Designing a nanobody against a bacterial family 1 glycosyl transferase

The target is a bacterial family 1 glycosyl transferase: MKKIALIGNYPPRKCGIATFTHDLNEGLKAAGVLMVVIAINDGIARYDYPDDVGLQIEQNEIASYINAAYYLNTNEFDAIILQHEFGIFGGPDGQHVIQLLRRLRIPVITTFHTILDDPSDSTAKKFF

The starting nanobody, numbered sequentially like the target, is: QVQLVESGGGLVQAGGSLRLSCAASGFTFRPIMTHWYRQAPGKEREWVAAIDWDDGETHYADSVKGRFTISRDNAKNTVYLQMNSLKPEDTAVYYCNVWTDPSRRYQEGYWGQGTQVTVSS

Modelled complex:
């Protein structure tokens, strides 16, 4: 694999997912992978992202997920890594991300985060 | 510079049809994606439909699927929204939004000024 898109929260946005996404991006870059980050915005703050971020999805704007699908399908990525957790994607039960996923024509690798104290896995399983 | 002009709005009876146009000019990069939005008085702007400019793939909100058809004429740099079986709840100002340059991480799309659609009972 030579070119990978990494979708998730990203610094300077502060959360555990952003830290994980950042560390994964740095690790894959160190391994010689060409990386582009697709950052998720929460609509609360304006983030000054590093150059690793090539596109932003607005969590609550379905058009941004449709735009992201076009970007991902047309920029010659070999694979997409999706960082999934409840609450990072907008819409009922985080369903906006389905508008992205159903349109992707590239292999998707999903990392499921269980940062919640795992009181219920059932909602997370619906997205896989 | 960049200009987006919506046209084709008007007053129509429920069950009727209208065709909206979004004519684009002055872009440095060719359009990538055109979206239609609508905004009724006192409501938030609502996404309606989209078309990409390369292969013409179309996308629709559930509320309009089967009634509205988005299409394009690349020679005229124009996107159309054919609206059939119109309902009073389709009454809104309709806007086109053009996304043209993904190279900027914080890009906003370009917006037209809107065209009014009024559907009477």

All structures and outcomes here are computed rather than measured, so real binding may differ.

1. W99->I is predicted to be unfavorable for binding. In the binder's CDR3 loop, W99 rests against target L55 and N67, whereas isoleucine only grazes N67. Binder R105 and Y106 also lose their contacts with target Q56, suggesting that the large ring helps position the rest of the loop. The starting design remains the incumbent.

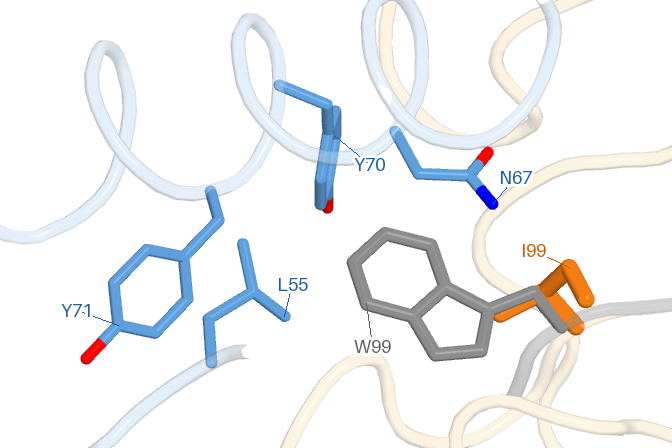
W99->I near target L55, N67, Y70 and Y71, with the old side chain in gray, the new one in orange and target residues in blue. Only one of the repeated predictions is pictured each time, with dashes for its possible hydrogen bonds; the text follows the consensus of the predictions, so the two can differ.

2. The computed effect of D52->E is reduced target engagement relative to the incumbent. In CDR2, D52 lies against target Y70. The longer glutamate hydrogen bonds to that tyrosine, reaches target I66 and forms a salt bridge with target R103. However, the pose shifts and binder D54 loses its own hydrogen bond to Y70, so the rearrangement may cost more than the new contacts return.

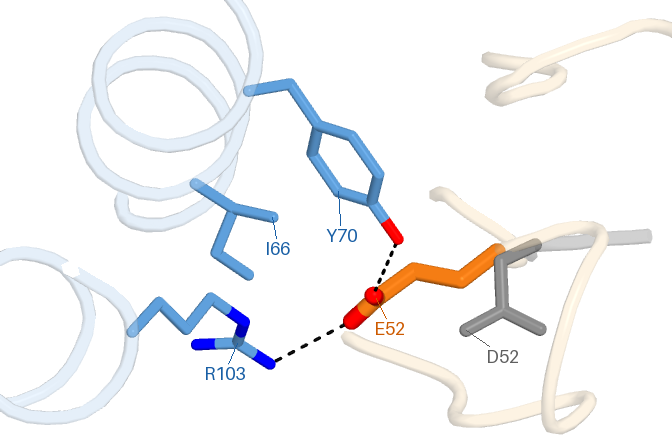
D52->E beside target I66, Y70 and R103, with the old binder overlaid on the new pose.

3. With M33->Y + H35->L, the binder likely ranks far below the incumbent. In CDR1, M33 touches target Y70, while H35 sits against target A63 and I66 and hydrogen bonds to N67. The mutant cannot be placed reliably on the target. Leucine's side chain cannot make that hydrogen bond and tyrosine may crowd the helix, but neither replacement can be blamed alone.

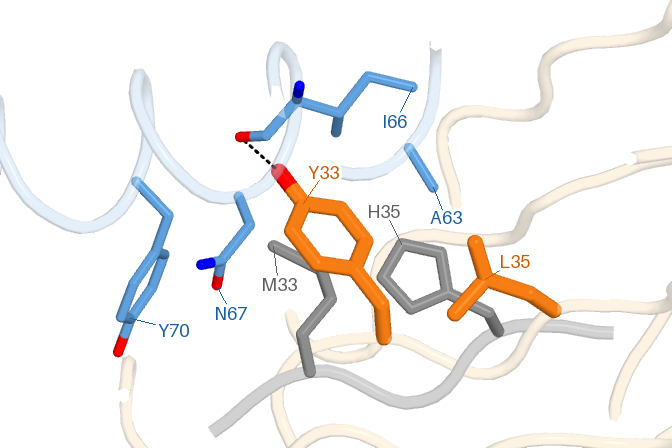
M33->Y + H35->L with target A63, I66, N67 and Y70.

4. The R105->S mutant's predicted grip on the target is looser than before. Binder R105, in CDR3, forms a salt bridge with target D51 and hydrogen bonds to the backbone of target Y49, while its own backbone bonds to target Q56. Serine merely brushes target L55, and the pose moves. Arginine's reach and positive charge probably both matter here.

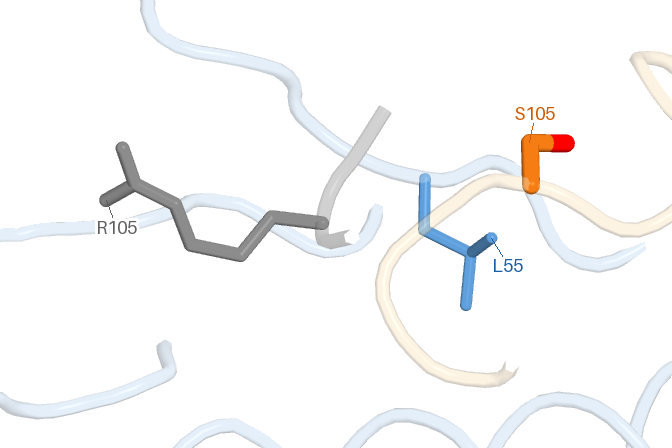
R105->S near target L55, with the old binder overlaid on the new pose.

5. W99->T is modelled as strongly unfavorable. Threonine touches target N67 and hydrogen bonds to it, but gives up tryptophan's contact with target L55. Hydrogen bonds from binder Y37 to target E61 and from binder R105 to target Q56 also disappear. As with isoleucine, a smaller side chain seems unable to stand in for the broad aromatic ring.

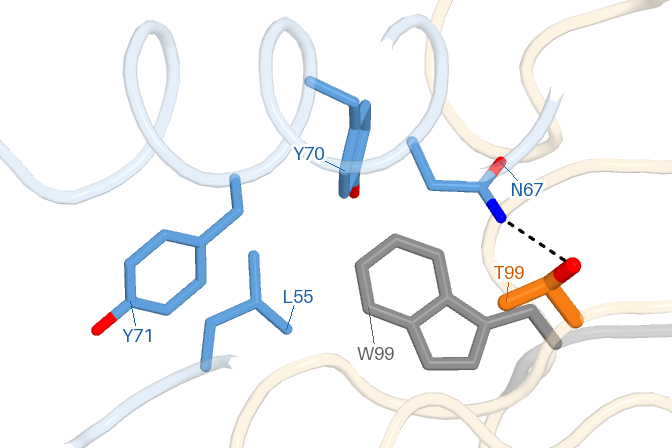
W99->T with target L55, N67, Y70 and Y71.

6. The expected effect of Y106->R is weaker engagement than the incumbent's. In CDR3, Y106 leans on target Q56 and hydrogen bonds to the backbone of target Y47. Arginine keeps neither interaction and brings a positive charge close to target R46, which plausibly adds repulsion to the loss.

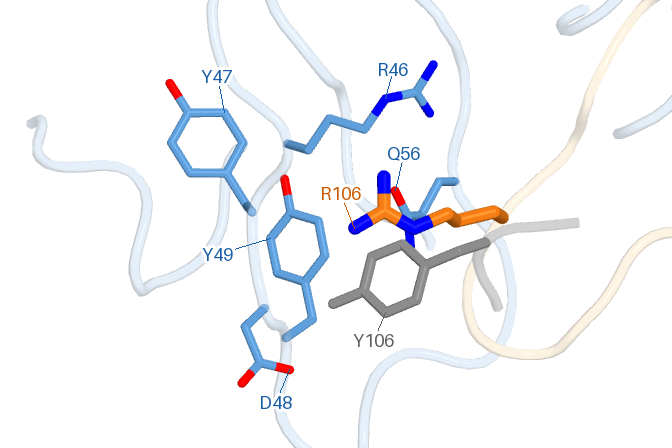
Y106->R among target R46, Y47, D48, Y49 and Q56.

7. With D54->E + Y106->H, the binder probably falls below the incumbent. In CDR2, D54's hydrogen bond to target Y70 gives way to a glancing touch. Histidine loses Y106's hold on target Y47 and Q56 and finds no stable partner. A new salt bridge from binder R45 to target E61 apparently does not compensate, and either replacement could be responsible.

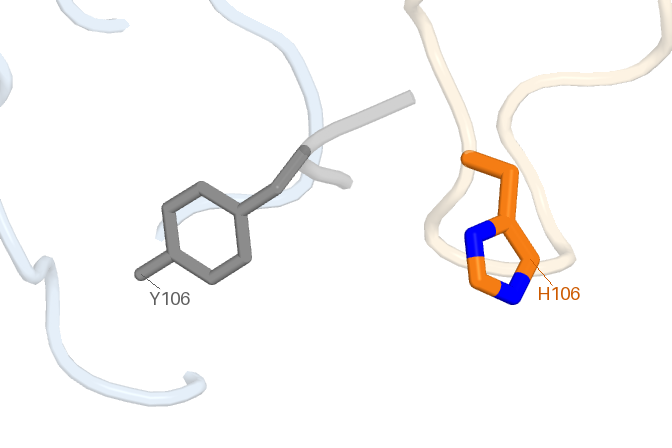
Y106->H with the old binder overlaid on the new pose and no target residue close enough to draw.

8. The Y106->P mutant is predicted to hold the target more loosely. Proline touches target L55 instead of Y47 and Q56, the pose shifts, and the salt bridge between binder E57 and target R105 is lost. None of the substitutes for binder Y106 so far preserves its contacts, which may require both the ring and its hydroxyl.

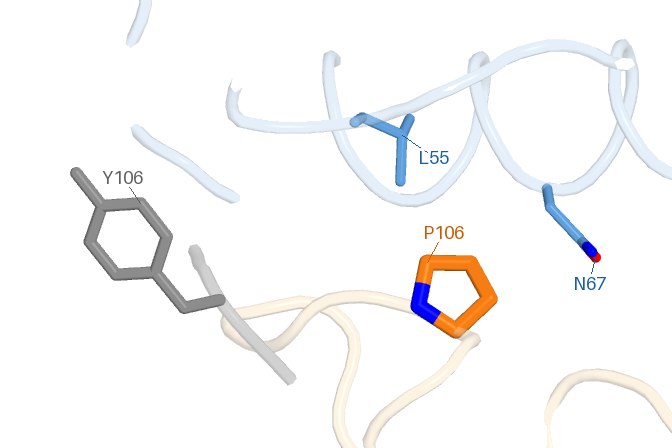
Y106->P near target L55 and N67, with the old binder overlaid on the new pose.

9. M33->I has essentially no predicted effect on binding. Isoleucine keeps methionine's contact with target Y70 and adds I66 and N67 on the same helix. Elsewhere, binder Y37 loses its hydrogen bond to target E61, and binder Y106 leaves target Q56. Gains and losses may cancel, and the incumbent keeps M33.

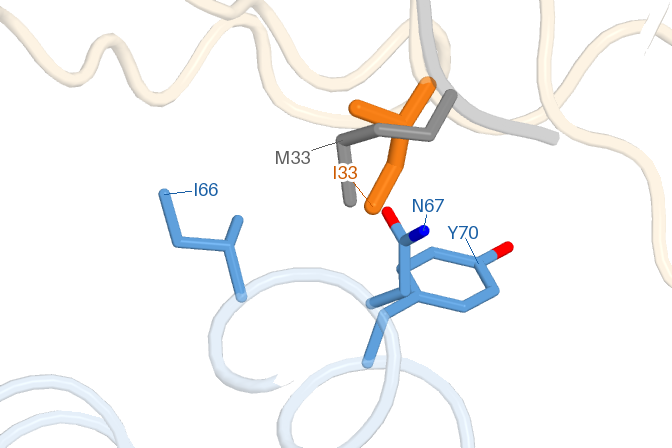
M33->I beside target I66, N67 and Y70.

10. The computed effect of D52->S is improved engagement relative to the incumbent. Serine lies against target Y70 just as aspartate does, and binder R105 loses its backbone hydrogen bond to target Q56, so the contacts do not explain the gain. Perhaps a small, neutral side chain is easier to bury beside an aromatic ring. This mutant becomes the incumbent.

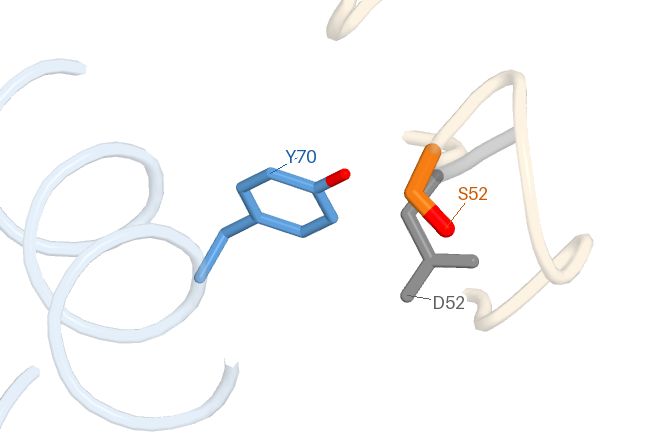
D52->S beside target Y70.

11. With R104->E, the binder likely ranks alongside the incumbent. Neither arginine nor glutamate makes a lasting target contact from this CDR3 position, which is probably why even a charge reversal is tolerated. The replacement is not carried forward.

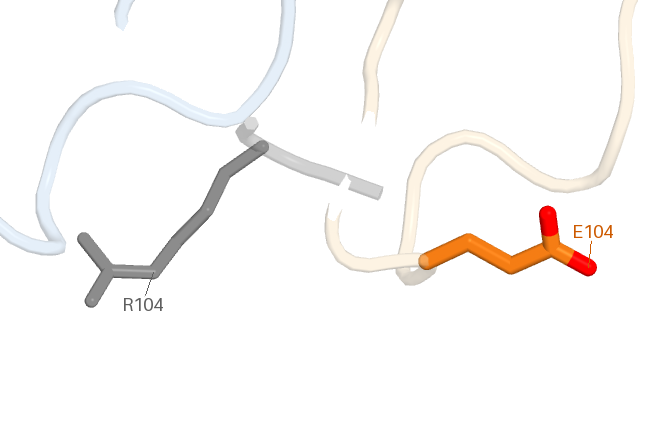
R104->E with the old binder overlaid on the new pose and no target residue near enough to show.

12. The H59->P mutant's modelled grip is about as tight as before. In CDR2, H59 contacts target I66 and R103 and hydrogen bonds to the latter. Proline only rests against R103, while binder M33 picks up target N67. Histidine's hydrogen bond thus seems to contribute little, though without a gain the incumbent keeps H59.

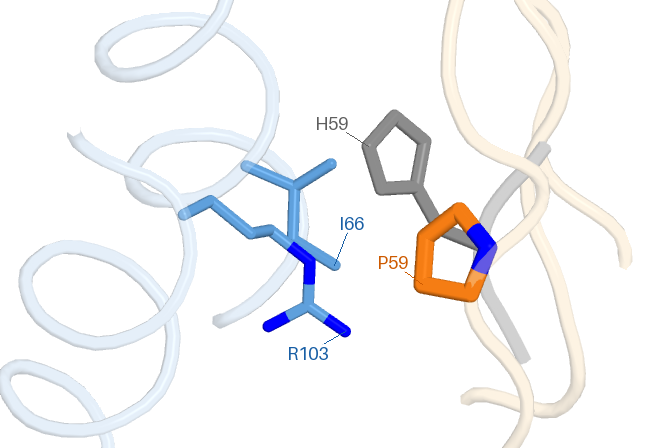
H59->P with target I66 and R103.

13. D101->Y + Q107->Y is predicted to be favorable. In CDR3, D101 has no steady partner, whereas Y101 lies against target L55 and hydrogen bonds to the backbone of target Q56. Binder Q107 engages target L55, Q56, S64 and N67. Its successor Y107 touches target Q56, hydrogen bonds to target N41 and E58, and bonds through its backbone to target R46. The pose shifts, adding contacts from binder I32, M33 and Y37 to the target helix, while binder D54 leaves target Y70. The rings plausibly cover the target's strand better, but the credit cannot be divided. Both join S52 in the new incumbent.

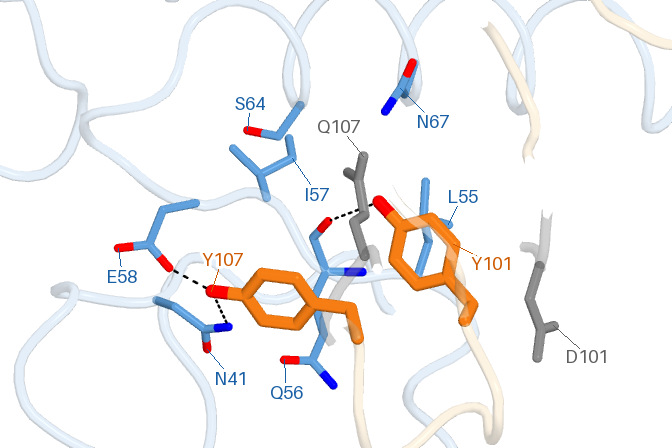
D101->Y + Q107->Y among target N41, L55, Q56, I57, E58, S64 and N67.

14. The expected effect of Y101->I is sharply reduced engagement. Isoleucine loses tyrosine's contact with target L55 and its hydrogen bond to the Q56 backbone, and settles against nothing else. The pose shifts, and binder I32 and Y37 lose their recently gained helix contacts. Hydrophobicity alone appears insufficient at a position where tyrosine also supplies reach and a polar tip.

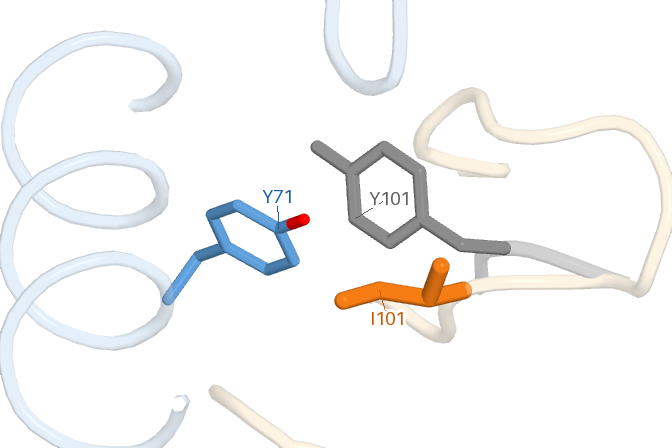
Y101->I near target Y71, with the old binder overlaid on the new pose.

15. With E57->L, the binder likely ranks below the incumbent. In CDR2, E57 lies along target Y70, but leucine makes no stable contact. Binder D55 also loses its hydrogen bond to Y70, and binder D62 its salt bridge with target R102. Glutamate may help hold this stretch of the nanobody in place against the target.

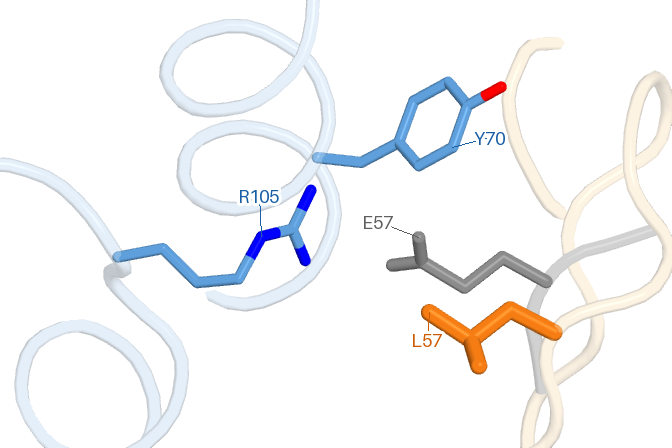
E57->L with target Y70 and R105.

16. The S52->E mutant's predicted grip is far looser than before. Serine sits against target Y70, whereas glutamate hardly meets it. The pose shifts, and binder D55 and E57 both lose that tyrosine too. Glutamate has now fared poorly here in two backgrounds, suggesting that a long, charged side chain disturbs an already acidic loop.

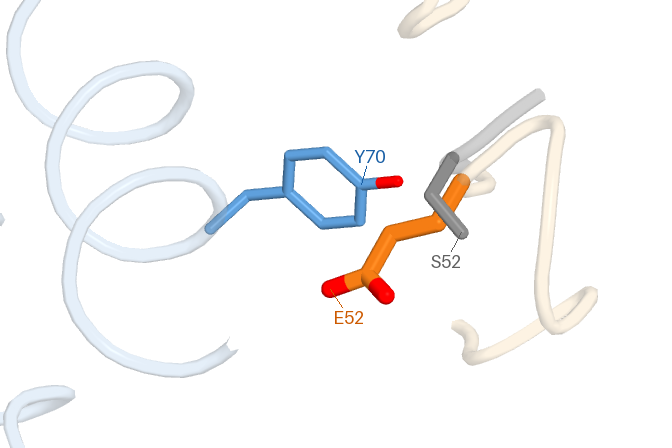
S52->E beside target Y70.

17. S52->Y is computed to be unfavorable. Tyrosine keeps the contact with target Y70 and adds a hydrogen bond to the backbone of target I66. Binder D54 takes over from D55 in bonding to Y70, but binder I32 and M33 lose target N67 and I66, respectively. The extra bulk probably displaces its neighbors, and S52 stays.

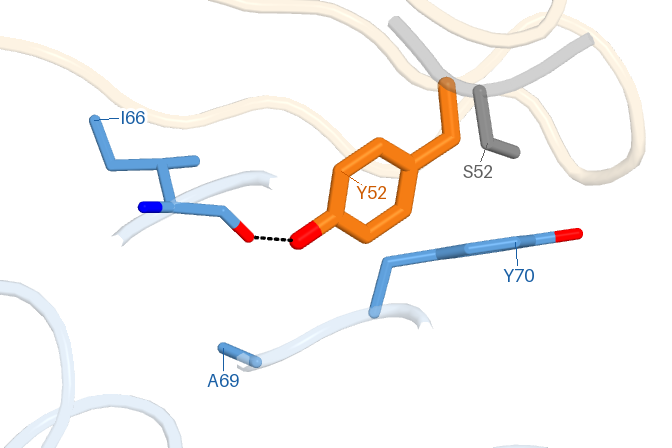
S52->Y near target I66, A69 and Y70.

18. The modelled effect of H59->E is stronger engagement than the incumbent's. Glutamate preserves histidine's contacts with target I66 and R103, and turns the hydrogen bond to R103 into a salt bridge. Binder Y107 also gains a hydrogen bond to target N67. Since uncharged proline made little difference here, the complementary charge is the likely benefit. The replacement is kept.

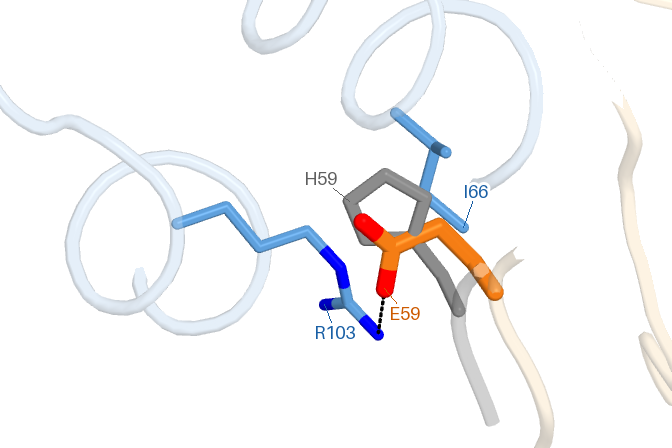
H59->E with target I66 and R103.

The best design overall carries D52->S + H59->E + D101->Y + Q107->Y. It is predicted to bind far better than the starting nanobody, with a confidently modelled interface.

Its sequence is: QVQLVESGGGLVQAGGSLRLSCAASGFTFRPIMTHWYRQAPGKEREWVAAISWDDGETEYADSVKGRFTISRDNAKNTVYLQMNSLKPEDTAVYYCNVWTYPSRRYYEGYWGQGTQVTVSS

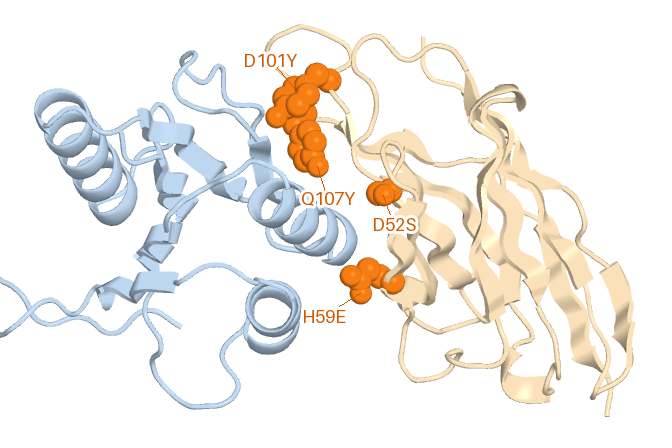
The whole final complex, with the target in pale blue, the binder in pale orange and side chains that differ from the start as orange spheres.

The predictions favor a binder that covers the target helix from I62 to Y70 along with the neighboring strand. Binder I32, M33, H35, Y37 and W47 give the helix a largely hydrophobic and aromatic surface, with H35 hydrogen bonding to target N67. Around target Y70, they favor a small, neutral serine at binder position 52, accompanied by D55 and E57. An acidic side chain at binder position 59 suits target R103.

In CDR3, the predictions favor tryptophan at 99, arginine at 105 and tyrosines at 101, 106 and 107, although Y107 is never tested alone. The final design has Y101 and Y107 meeting target Q56, W99 lying against target E58 and E61, R105 pairing with target D48, and Y106 touching target R46. The preferences at 99, 105 and 106 come from the earlier pose, where their partners differ.

The predictions argue against shrinking binder W99 or R105, giving up Y101 or Y106, putting leucine at 57, placing a long or bulky side chain at 52, and combining tyrosine at 33 with leucine at 35. They also discourage positive charge near target R46, and new polar contacts that come at the expense of the surrounding interface.